# Editing an antibody against the ribonuclease VapC

The target is VapC, a bacterial ribonuclease. The binder is an antibody Fv, the paired variable domains of a heavy and a light chain.

Target sequence: MTLLDTHVILWWQAVDDRLSARARREIERAERILISPVSLWEIVLLVDKGRVRLDRDIFVWTQDFLAGERVELAELTPTAAVAAGLLPGLGFVGDPADAMLYATARERGVPLISKDTRIRSFAAARRDLRAIW

Starting design: VH: EVQLQESGPSLVKPSQTLSLTCSVTGDSITKDGWSWIRKFPGNKLEYMGYIYYNGKTHYHPSLKSRISITRDTSKNQYYLQLNSVTTEDTATYYCARTLYDYWGQGTSVTVSS VL: DIVLTQSPATLSVTPGDSVSLSCRASQSVVGSLHWYQQKSHESPRLLIKYALTRESGIPSRFSGSGSGTDFTLSINSVETEDFGMYFCQQGYTSPYTFGGGTKLEIK

Folding the sequences together gives this model.
């Protein structure tokens, strides 16, 4: 099982070359692909800002994606939300969505697939989460 | 600016295959979804199908057995093929980007003997 | 399939009038409802996306409202260039569907 960072979801679905060979292999091997609802919210914001284009209506894209093979929602729990709020005080420099994804992956005991060097550096220093790229 | 232009025959005989081309300029067809829509006499619009940026297709269930949408990324074109046409397929055919913010000018197709 | 019912079928007005066009869905489309204008001999033009958001370059006299099943396109102070057909379209679930249209014509 693995949790995907928001951009990894987009690159995976679009078969984008920016998805690293290691990230692609981890996704292919995983029995379950965990997706946070926080990432769905981020995707809509990115589309609204014109930074991402989807190839279909946001509601149809979301329905198709969540119906995908091996795709499972990983809810944001109260414990993970509180833990995410404490991360900036420990030196985490990602945005709030990144903090919630990090805390969710840590709580579930699963790797986080992310290209973000800030997330990967924080994970390496803390040794409490595998951040794969 | 994104522009779409339909091309193909204006007259097709019943039982034949209707083949249309949409030429796209100002955008790459691999970066979005692309649709075929038709407008019947009487101003009824019908979604026919689309092709996703990864090349997968979705078709209207009523057309599924006789429709094909394909693309040629090197020419930045995508295509409609509608088999076994009848007079009920007489319509103006449009290509459009999937959120329908850009449309072609439309091409009128008549199916008659 | 989600059926969209537009009313009225025809709306005859004088320039300067304010009007409202209705679109009703057979089931909730949440906010995935879009409005188009089509003038004679032209392609459809997107006016309002996601029920409320005016497309770039669309005059501020056009506005959208509603959610769920009941949606309205409002035109404040109709101009002569506004006459033509208006369609709603849902993008909530495949297949995408269009309303039957409202013809806005000069009185």
């Amino acid at each position: 099982m693995t949790l995907l960072d928001t951009h990894v979801i987009l690159w995976w679905q679009a078969v984008d070359d920016r998805l690293s060979a290691r990230a692609r292999r981890e996704i292919e091997r995983a029995e379950r692909i965990l997706i946070s609802p926080v990432s769905l919210w981020e995707i809509v914001l990115l589309v609204d800002k014109g930074r991402v284009r989807l190839d279909r209506d946001i509601f149809v894209w979301t329905q198709d994606f969540l119906a995908g093979e091996r795709v499972e929602l990983a809810e944001l729990t109260p414990t993970a939300a509180v833990a995410a709020g404490l991360l900036p005080g420990l030196g985490f420099v990602g945005d709030p969505a990144d903090a919630m994804l990090y805390a969710t992956a840590r709580e579930r005991g699963v790797p986080l697939i992310s290209k973000d060097t800030r997330i990967r550096s924080f994970a390496a220093a803390r040794r409490d989460l595998r951040a794969i790229w | 600016e994104v522009q779409l232009q339909e091309s193909g025959p204006s007259l097709v005989k019943p039982s034949q295959t209707l083949s249309l081309t949409c030429s796209v300029t100002g955008d790459s067809i691999t970066k979005d979804g692309w649709s075929w829509i038709r407008k019947f006499p009487g101003n009824k619009l019908e979604y026919m199908g689309y092709i996703y940026y990864n090349g997968k297709t979705h078709y209207h269930p009523s057309l599924k057995s006789r429709i094909s949408i394909t693309r040629d990324t090197s020419k930045n074109q995508y295509y409609l093929q509608l088999n076994s046409v009848t007079t009920e397929d007489t319509a103006t055919y449009y290509c459009a980007r999937t959120l329908y913010d850009y449309w072609g000018q439309g091409t009128s197709v008549t199916v008659s003997s | 399939d989600i059926v969209l019912t537009q009313s009225p079928a025809t709306l005859s007005v004088t320039p300067g009038d304010s009007v409202s066009l209705s679109c009703r869905a057979s089931q909730s489309v949440v906010g995935s409802l879009h409005w188009y204008q089509q003038k004679s001999h032209e392609s459809p033009r997107l006016l309002i996306k996601y029920a409320l958001t005016r497309e770039s370059g669309i005059p501020s006299r056009f506005s959208g409202s509603g959610s769920g099943t009941d949606f309205t396109l409002s035109i404040n102070s109709v101009e002569t260039e506004d006459f033509g057909m208006y369609f709603c379209q849902q993008g909530y679930t495949s297949p995408y569907t269009f309303g039957g249209g409202t013809k806005l014509e000069i009185k």

The site spans helical residues Trp12 to Ala14, Ile58 to Val60, Gln63 and Asp64, plus loop residues Val15 and Arg53 to Asp57. All structures and binding effects here are inferred by computation, not observed.

Numbering is sequential along each chain. Binder residues are marked heavy or light, and unmarked residues are the target's. Each mutant is made from, and compared with, the best design so far.

## Heavy Tyr52Ala and Leu99Asn

Heavy Tyr52 lies against Asp55 and Arg56 and hydrogen-bonds to Asp64, while heavy Leu99 rests on Asp57. Do these edits reduce predicted binding?

No, they increase it, and both are kept. Heavy Ala52 only grazes the target, but heavy Asn99 meets Arg56 and hydrogen-bonds to the backbone of Leu54 and Asp57. An amide probably suits this exposed backbone better than leucine, which has no polar side-chain atoms.

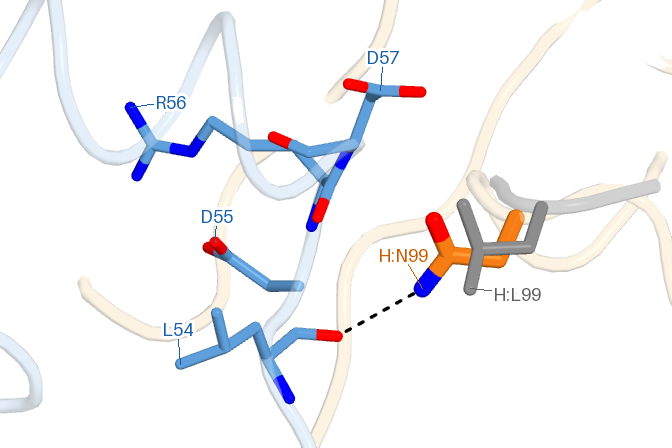
Heavy Leu99Asn beside target Leu54 to Asp57, with the old side chain gray, the new one orange and target residues blue. In every panel, a dashed line is a polar contact in that particular model; the text follows the consensus of the predictions, so the two can differ.

## Heavy Asn99Ser

Heavy Asn99 holds those backbone bonds. What's the binding verdict on serine there?

Unfavorable: predicted binding is weaker. Heavy Ser99 makes no lasting contact. Polarity alone seems insufficient without asparagine's reach.

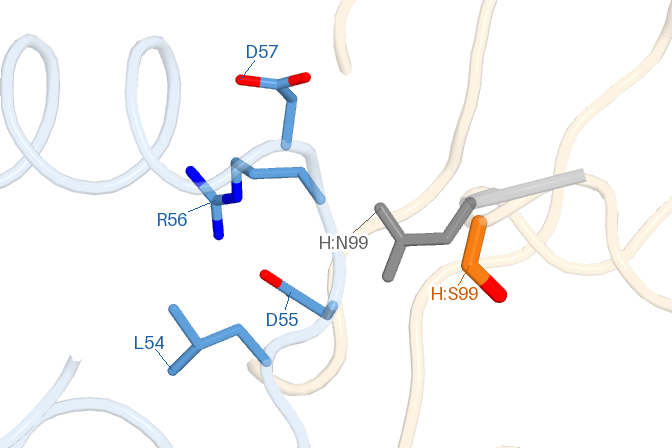
Heavy Asn99Ser with target Leu54 to Asp57.

## Heavy Lys31Arg, light Ser32Asn and light Tyr96Ser

The backbone of heavy Lys31 bonds to Arg53. Light Ser32 bonds to Asp57 and touches Phe59, while light Tyr96 lies against Asp57 and Val60 and bonds to the Asp57 backbone. How do these edits alter the interaction?

The modelled interaction is diminished. Heavy Arg31 loses its bond, light Asn32 keeps only Asp57, and light Ser96 is out of contact. Losing the tyrosine is a plausible cause, though not an isolated one.

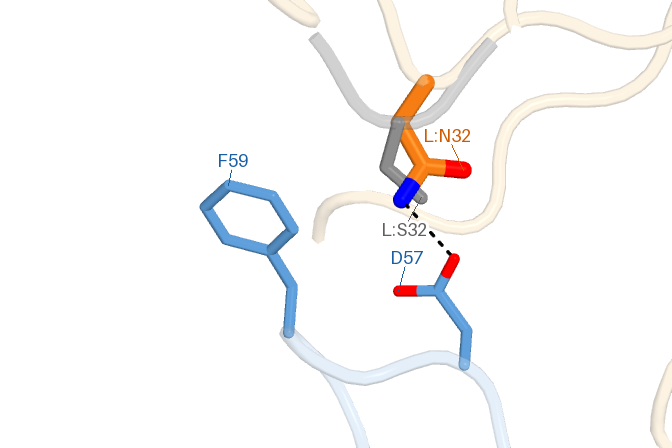
Light Ser32Asn with target Asp57 and Phe59.

## Heavy Ala52Val, Tyr53Ile and Asn54Gln

Heavy Ala52 skims Asp55 and Arg56, and heavy Asn54 skims Gln13 and Val15. Heavy Tyr53 contacts Gln13, Ala14 and Asp55, with hydrogen bonds to Asp55 and Trp61. Do these edits reduce predicted binding?

No, they increase it, and all are carried forward. Heavy Val52 settles against Asp55 and Arg56. Heavy Ile53 retains Ala14 and the bond from its own backbone to Asp55, while heavy Gln54 bonds to Gln13's backbone and side chain. Snugger packing and a longer amide may both contribute.

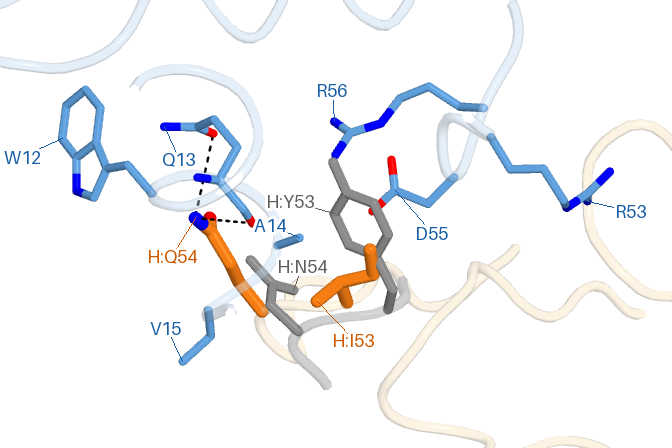
Heavy Tyr53Ile and Asn54Gln with target Trp12 to Val15, Arg53, Asp55 and Arg56.

## Light Tyr50Phe and Tyr92Phe

Light Tyr50 lies along Asp57 and Ile58, bonding to the Ile58 backbone. Light Tyr92 touches Phe59 and bonds through its own backbone to Gln63. What's the verdict on removing both hydroxyls?

Unfavorable: weaker binding is expected. Light Phe92 preserves its contacts, but light Phe50 loses the hydrogen bond, suggesting that this hydroxyl matters.

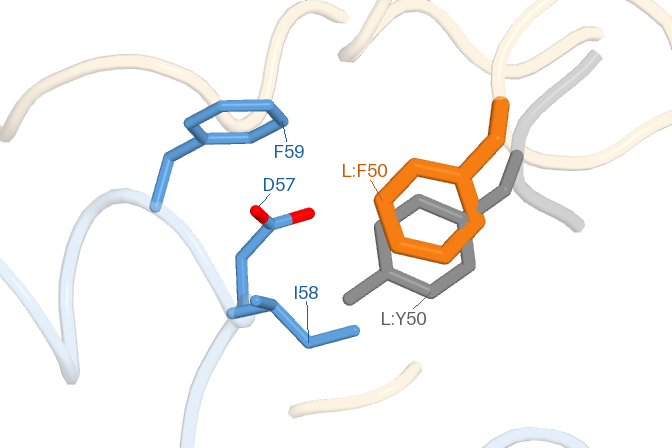
Light Tyr50Phe with target Asp57, Ile58 and Phe59.

## Heavy Asp32Arg, heavy Tyr50Leu and light Tyr50Asn

Heavy Asp32 forms a salt bridge with Arg53. Heavy Tyr50 brushes Arg56, Val60 and Asp64, and light Tyr50 holds Asp57 and Ile58. How do these edits alter the interaction?

The predicted interaction is diminished. Heavy Leu50 meets Arg56, but heavy Arg32 puts a positive charge beside Arg53 and light Asn50 loses contact. Repulsion and the missing ring could both hurt.

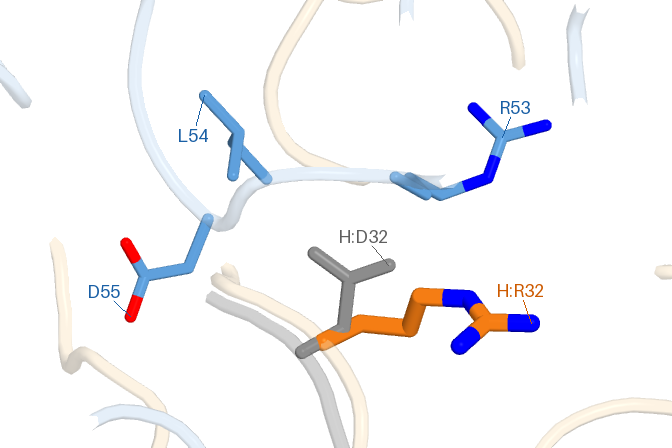
Heavy Asp32Arg with target Arg53, Leu54 and Asp55.

## Heavy Thr30Ala, heavy Thr98Ser and light Leu52Ser

Heavy Thr98 rests against Asp55 and Arg56, while heavy Thr30 and light Leu52 make no consistent contact. Do these edits reduce computed binding?

No, they increase it, and this becomes the best design so far. Heavy Ser98 touches Asp55, bonds to Arg53 through both backbone and side chain, and bonds to the Leu54 backbone. The other edited residues stay out of contact, so the likeliest explanation is that shedding a methyl group lets the hydroxyl fit against the loop.

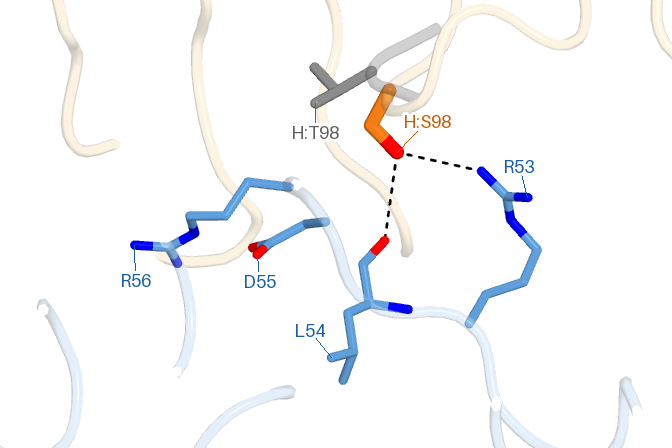
Heavy Thr98Ser with target Arg53 to Arg56.

## Heavy Ile53Asn and Ser98Tyr

Heavy Ile53 contacts Ala14 and Asp55, and heavy Ser98 bonds to Arg53 and Leu54. What's the binding verdict?

Strongly unfavorable: predicted binding is far weaker. Heavy Asn53 bonds to the Ala14 backbone but gives up its packing. Heavy Tyr98 spreads over Leu54 to Arg56 without the Arg53 bonds, and heavy Gln54 releases Gln13. The bulky ring may be displacing its neighbors.

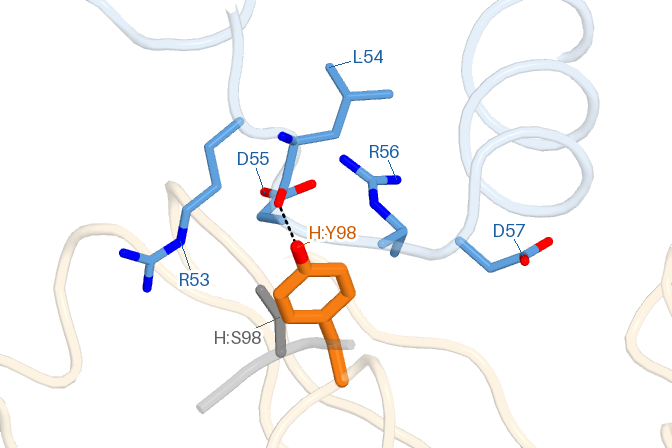
Heavy Ser98Tyr with target Arg53 to Asp57.

## Heavy Ser98Arg, light Ser32His and light Thr93Asn

Heavy Ser98 engages Arg53 to Asp55, light Ser32 engages Asp57 and Phe59, and light Thr93 grazes Val60 and Gln63. How do these edits alter the interaction?

The predicted interaction is greatly diminished. The mutant cannot be placed reliably, so its contacts are unknown. Crowding at either serine, or repulsion from Arg53, might be responsible.

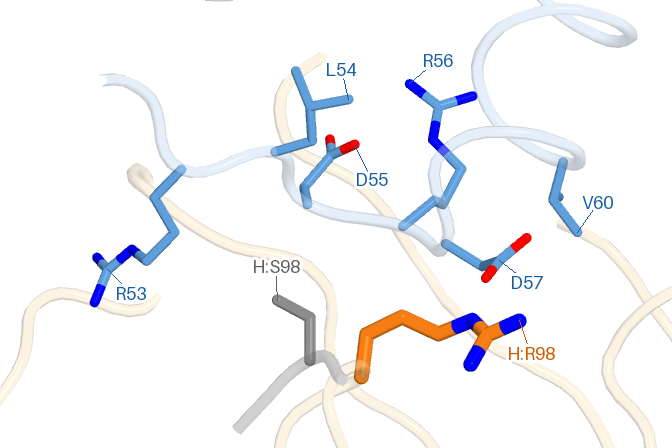
Heavy Ser98Arg with target Arg53 to Asp57 and Val60.

## Heavy Ile53Thr, Gly55Asp and Ser98Asn

Heavy Ile53 touches Ala14 and Asp55, heavy Gly55 has no regular partner, and heavy Ser98 bonds to Arg53 and Leu54. Do these edits reduce predicted binding?

No, binding roughly holds, but they are not adopted. Heavy Thr53 touches Ala14 and bonds to Asp55, heavy Asp55 stays clear, and heavy Asn98 bonds to Arg53 and the Asp55 backbone. These compact polar replacements seem tolerable, even though heavy Gln54 loses its bonds to Gln13.

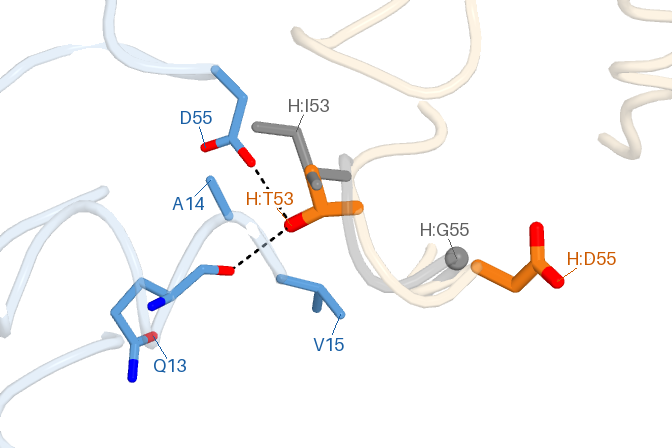
Heavy Ile53Thr and Gly55Asp with target Gln13, Ala14, Val15 and Asp55.

## Heavy Ile29Val

Heavy Ile29 has no stable contact with VapC. What's the verdict on valine?

Indifferent: no real change is predicted, and isoleucine stays. Valine is also out of contact, so the missing carbon probably matters little.

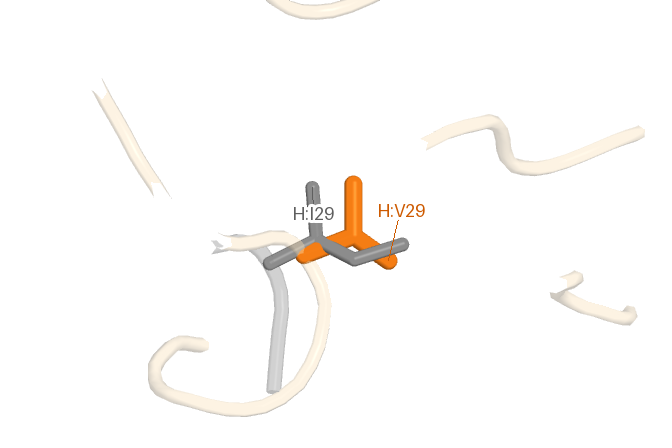
Heavy Ile29Val, with no target residue near enough to draw.

## Light Gly31Leu

Light Gly31 just brushes Phe59. How does leucine alter the interaction?

It leaves the modelled interaction essentially unaltered, and glycine stays. Leucine likewise only brushes Phe59, so its greasy side chain apparently finds little to bury.

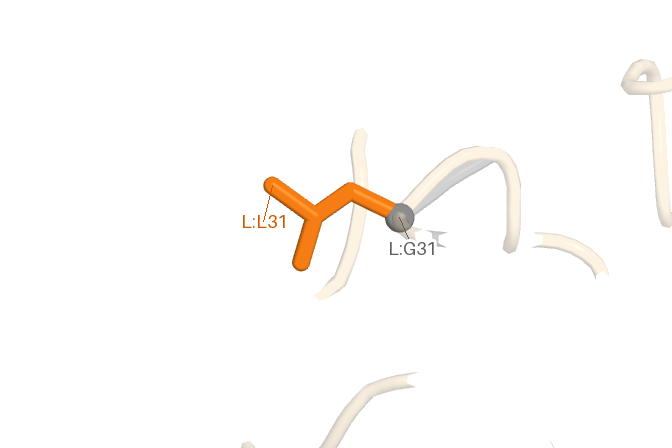
Light Gly31Leu, with no target residue near enough to draw.

## Heavy Asp32Leu, heavy Ile53Tyr and light Tyr96Asn

Heavy Asp32 pairs with Arg53, heavy Ile53 contacts Ala14 and Asp55, and light Tyr96 holds Asp57 and Val60. Do these edits reduce predicted binding?

Yes, sharply. Heavy Leu32 cannot form the salt bridge, heavy Tyr53 shifts to Val15, and light Asn96 only skims Val60. Heavy Gln54 also releases Gln13. Losing several anchors together probably explains the drop.

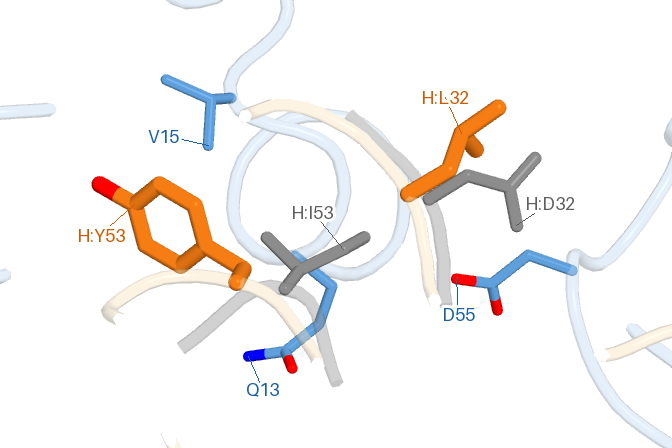
Heavy Ile53Tyr and Asp32Leu with target Gln13, Val15 and Asp55, the old binder laid onto the new pose.

## Heavy Asp32Glu, heavy Gly33Leu and light Tyr92Glu

Heavy Asp32 pairs with Arg53, heavy Gly33 grazes Asp55, and light Tyr92 meets Phe59 and Gln63. What's the binding verdict?

Strongly unfavorable: much weaker binding is predicted, and no trustworthy arrangement emerges. Leucine may not fit in glycine's space, and glutamate is a poor partner for Phe59, but no contacts are available to test either idea.

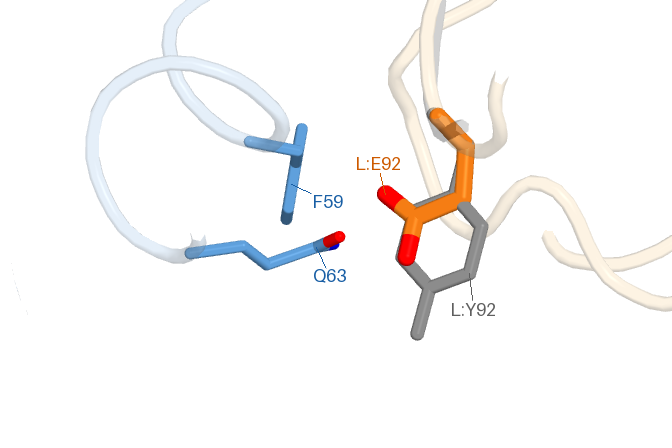
Light Tyr92Glu with target Phe59 and Gln63, the mutant laid onto the earlier design's pose.

## Heavy Tyr50Phe, light Tyr92Arg and light Tyr96Val

Heavy Tyr50 touches Arg56, light Tyr92 meets Phe59 and Gln63, and light Tyr96 holds Asp57 and Val60. How do these edits alter the interaction?

The computed interaction is diminished. Heavy Phe50 keeps Arg56, light Arg92 keeps Phe59 but loses Gln63, and light Val96 falls out of contact. Every mutant replacing light Tyr96 fares worse, suggesting that its reach matters, although each carries other edits too.

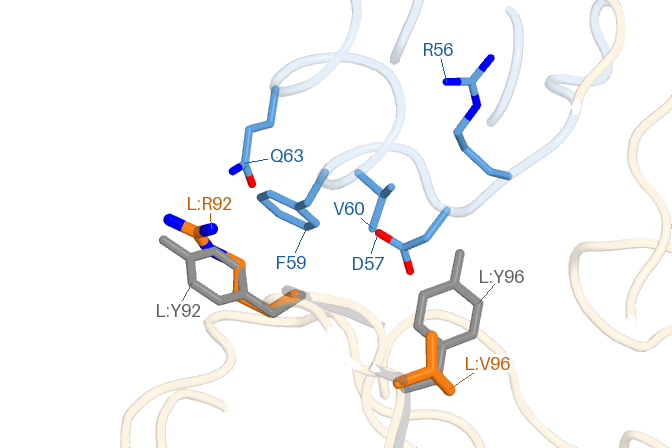
Light Tyr92Arg and Tyr96Val with target Arg56, Asp57, Phe59, Val60 and Gln63.

## Light Pro95Thr

Light Pro95 makes no persistent target contact. Does threonine reduce predicted binding?

No, it increases it, and the edit is kept. Threonine is also out of contact, and heavy Gln54 even loses its bond to the Gln13 side chain. The contacts do not explain this gain.

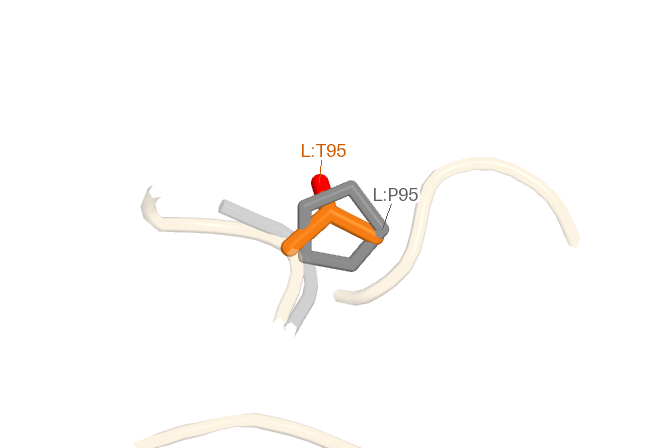
Light Pro95Thr, with no target residue near enough to draw.

## The resulting design

This last mutant is the best overall, with a confidently modelled interface and far stronger predicted binding than the start. It carries heavy Thr30Ala, Tyr52Val, Tyr53Ile, Asn54Gln, Thr98Ser and Leu99Asn, plus light Leu52Ser and Pro95Thr.

Final design: VH: EVQLQESGPSLVKPSQTLSLTCSVTGDSIAKDGWSWIRKFPGNKLEYMGYIVIQGKTHYHPSLKSRISITRDTSKNQYYLQLNSVTTEDTATYYCARSNYDYWGQGTSVTVSS VL: DIVLTQSPATLSVTPGDSVSLSCRASQSVVGSLHWYQQKSHESPRLLIKYASTRESGIPSRFSGSGSGTDFTLSINSVETEDFGMYFCQQGYTSTYTFGGGTKLEIK

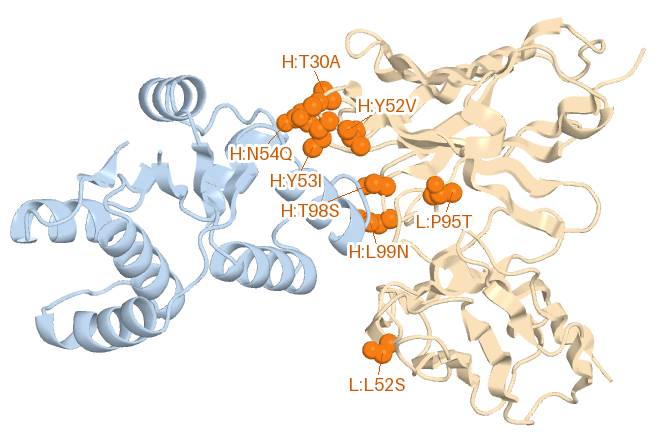
The whole final complex, target pale blue and binder pale orange, with side chains that differ from the start as orange spheres.

## What VapC asks of a binder

Along the Arg53 to Asp57 loop, the predictions favor compact hydrogen-bonding side chains: serine or perhaps asparagine at heavy 98, and asparagine at heavy 99. Heavy Asp32 and Asp101 offer Arg53 negative partners. Heavy Val52 and Ile53 pack around Asp55, Arg56 and Ala14, while heavy Gln54 reaches the Gln13 backbone.

On the light chain, they favor Tyr50 and Tyr96, whose rings and hydroxyls engage Asp57 and Ile58. Light Ser32 and His34 also bond to Asp57, and light Val30 and an aromatic ring at light 92 cover Phe59.

They disfavor added positive charge near Arg53, bulk at heavy 98, serine at heavy 99, and loss of those ring and hydroxyl contacts. Most of these preferences come from combined edits, and only heavy Asn99 and light Thr95 are shown to outperform an alternative on their own.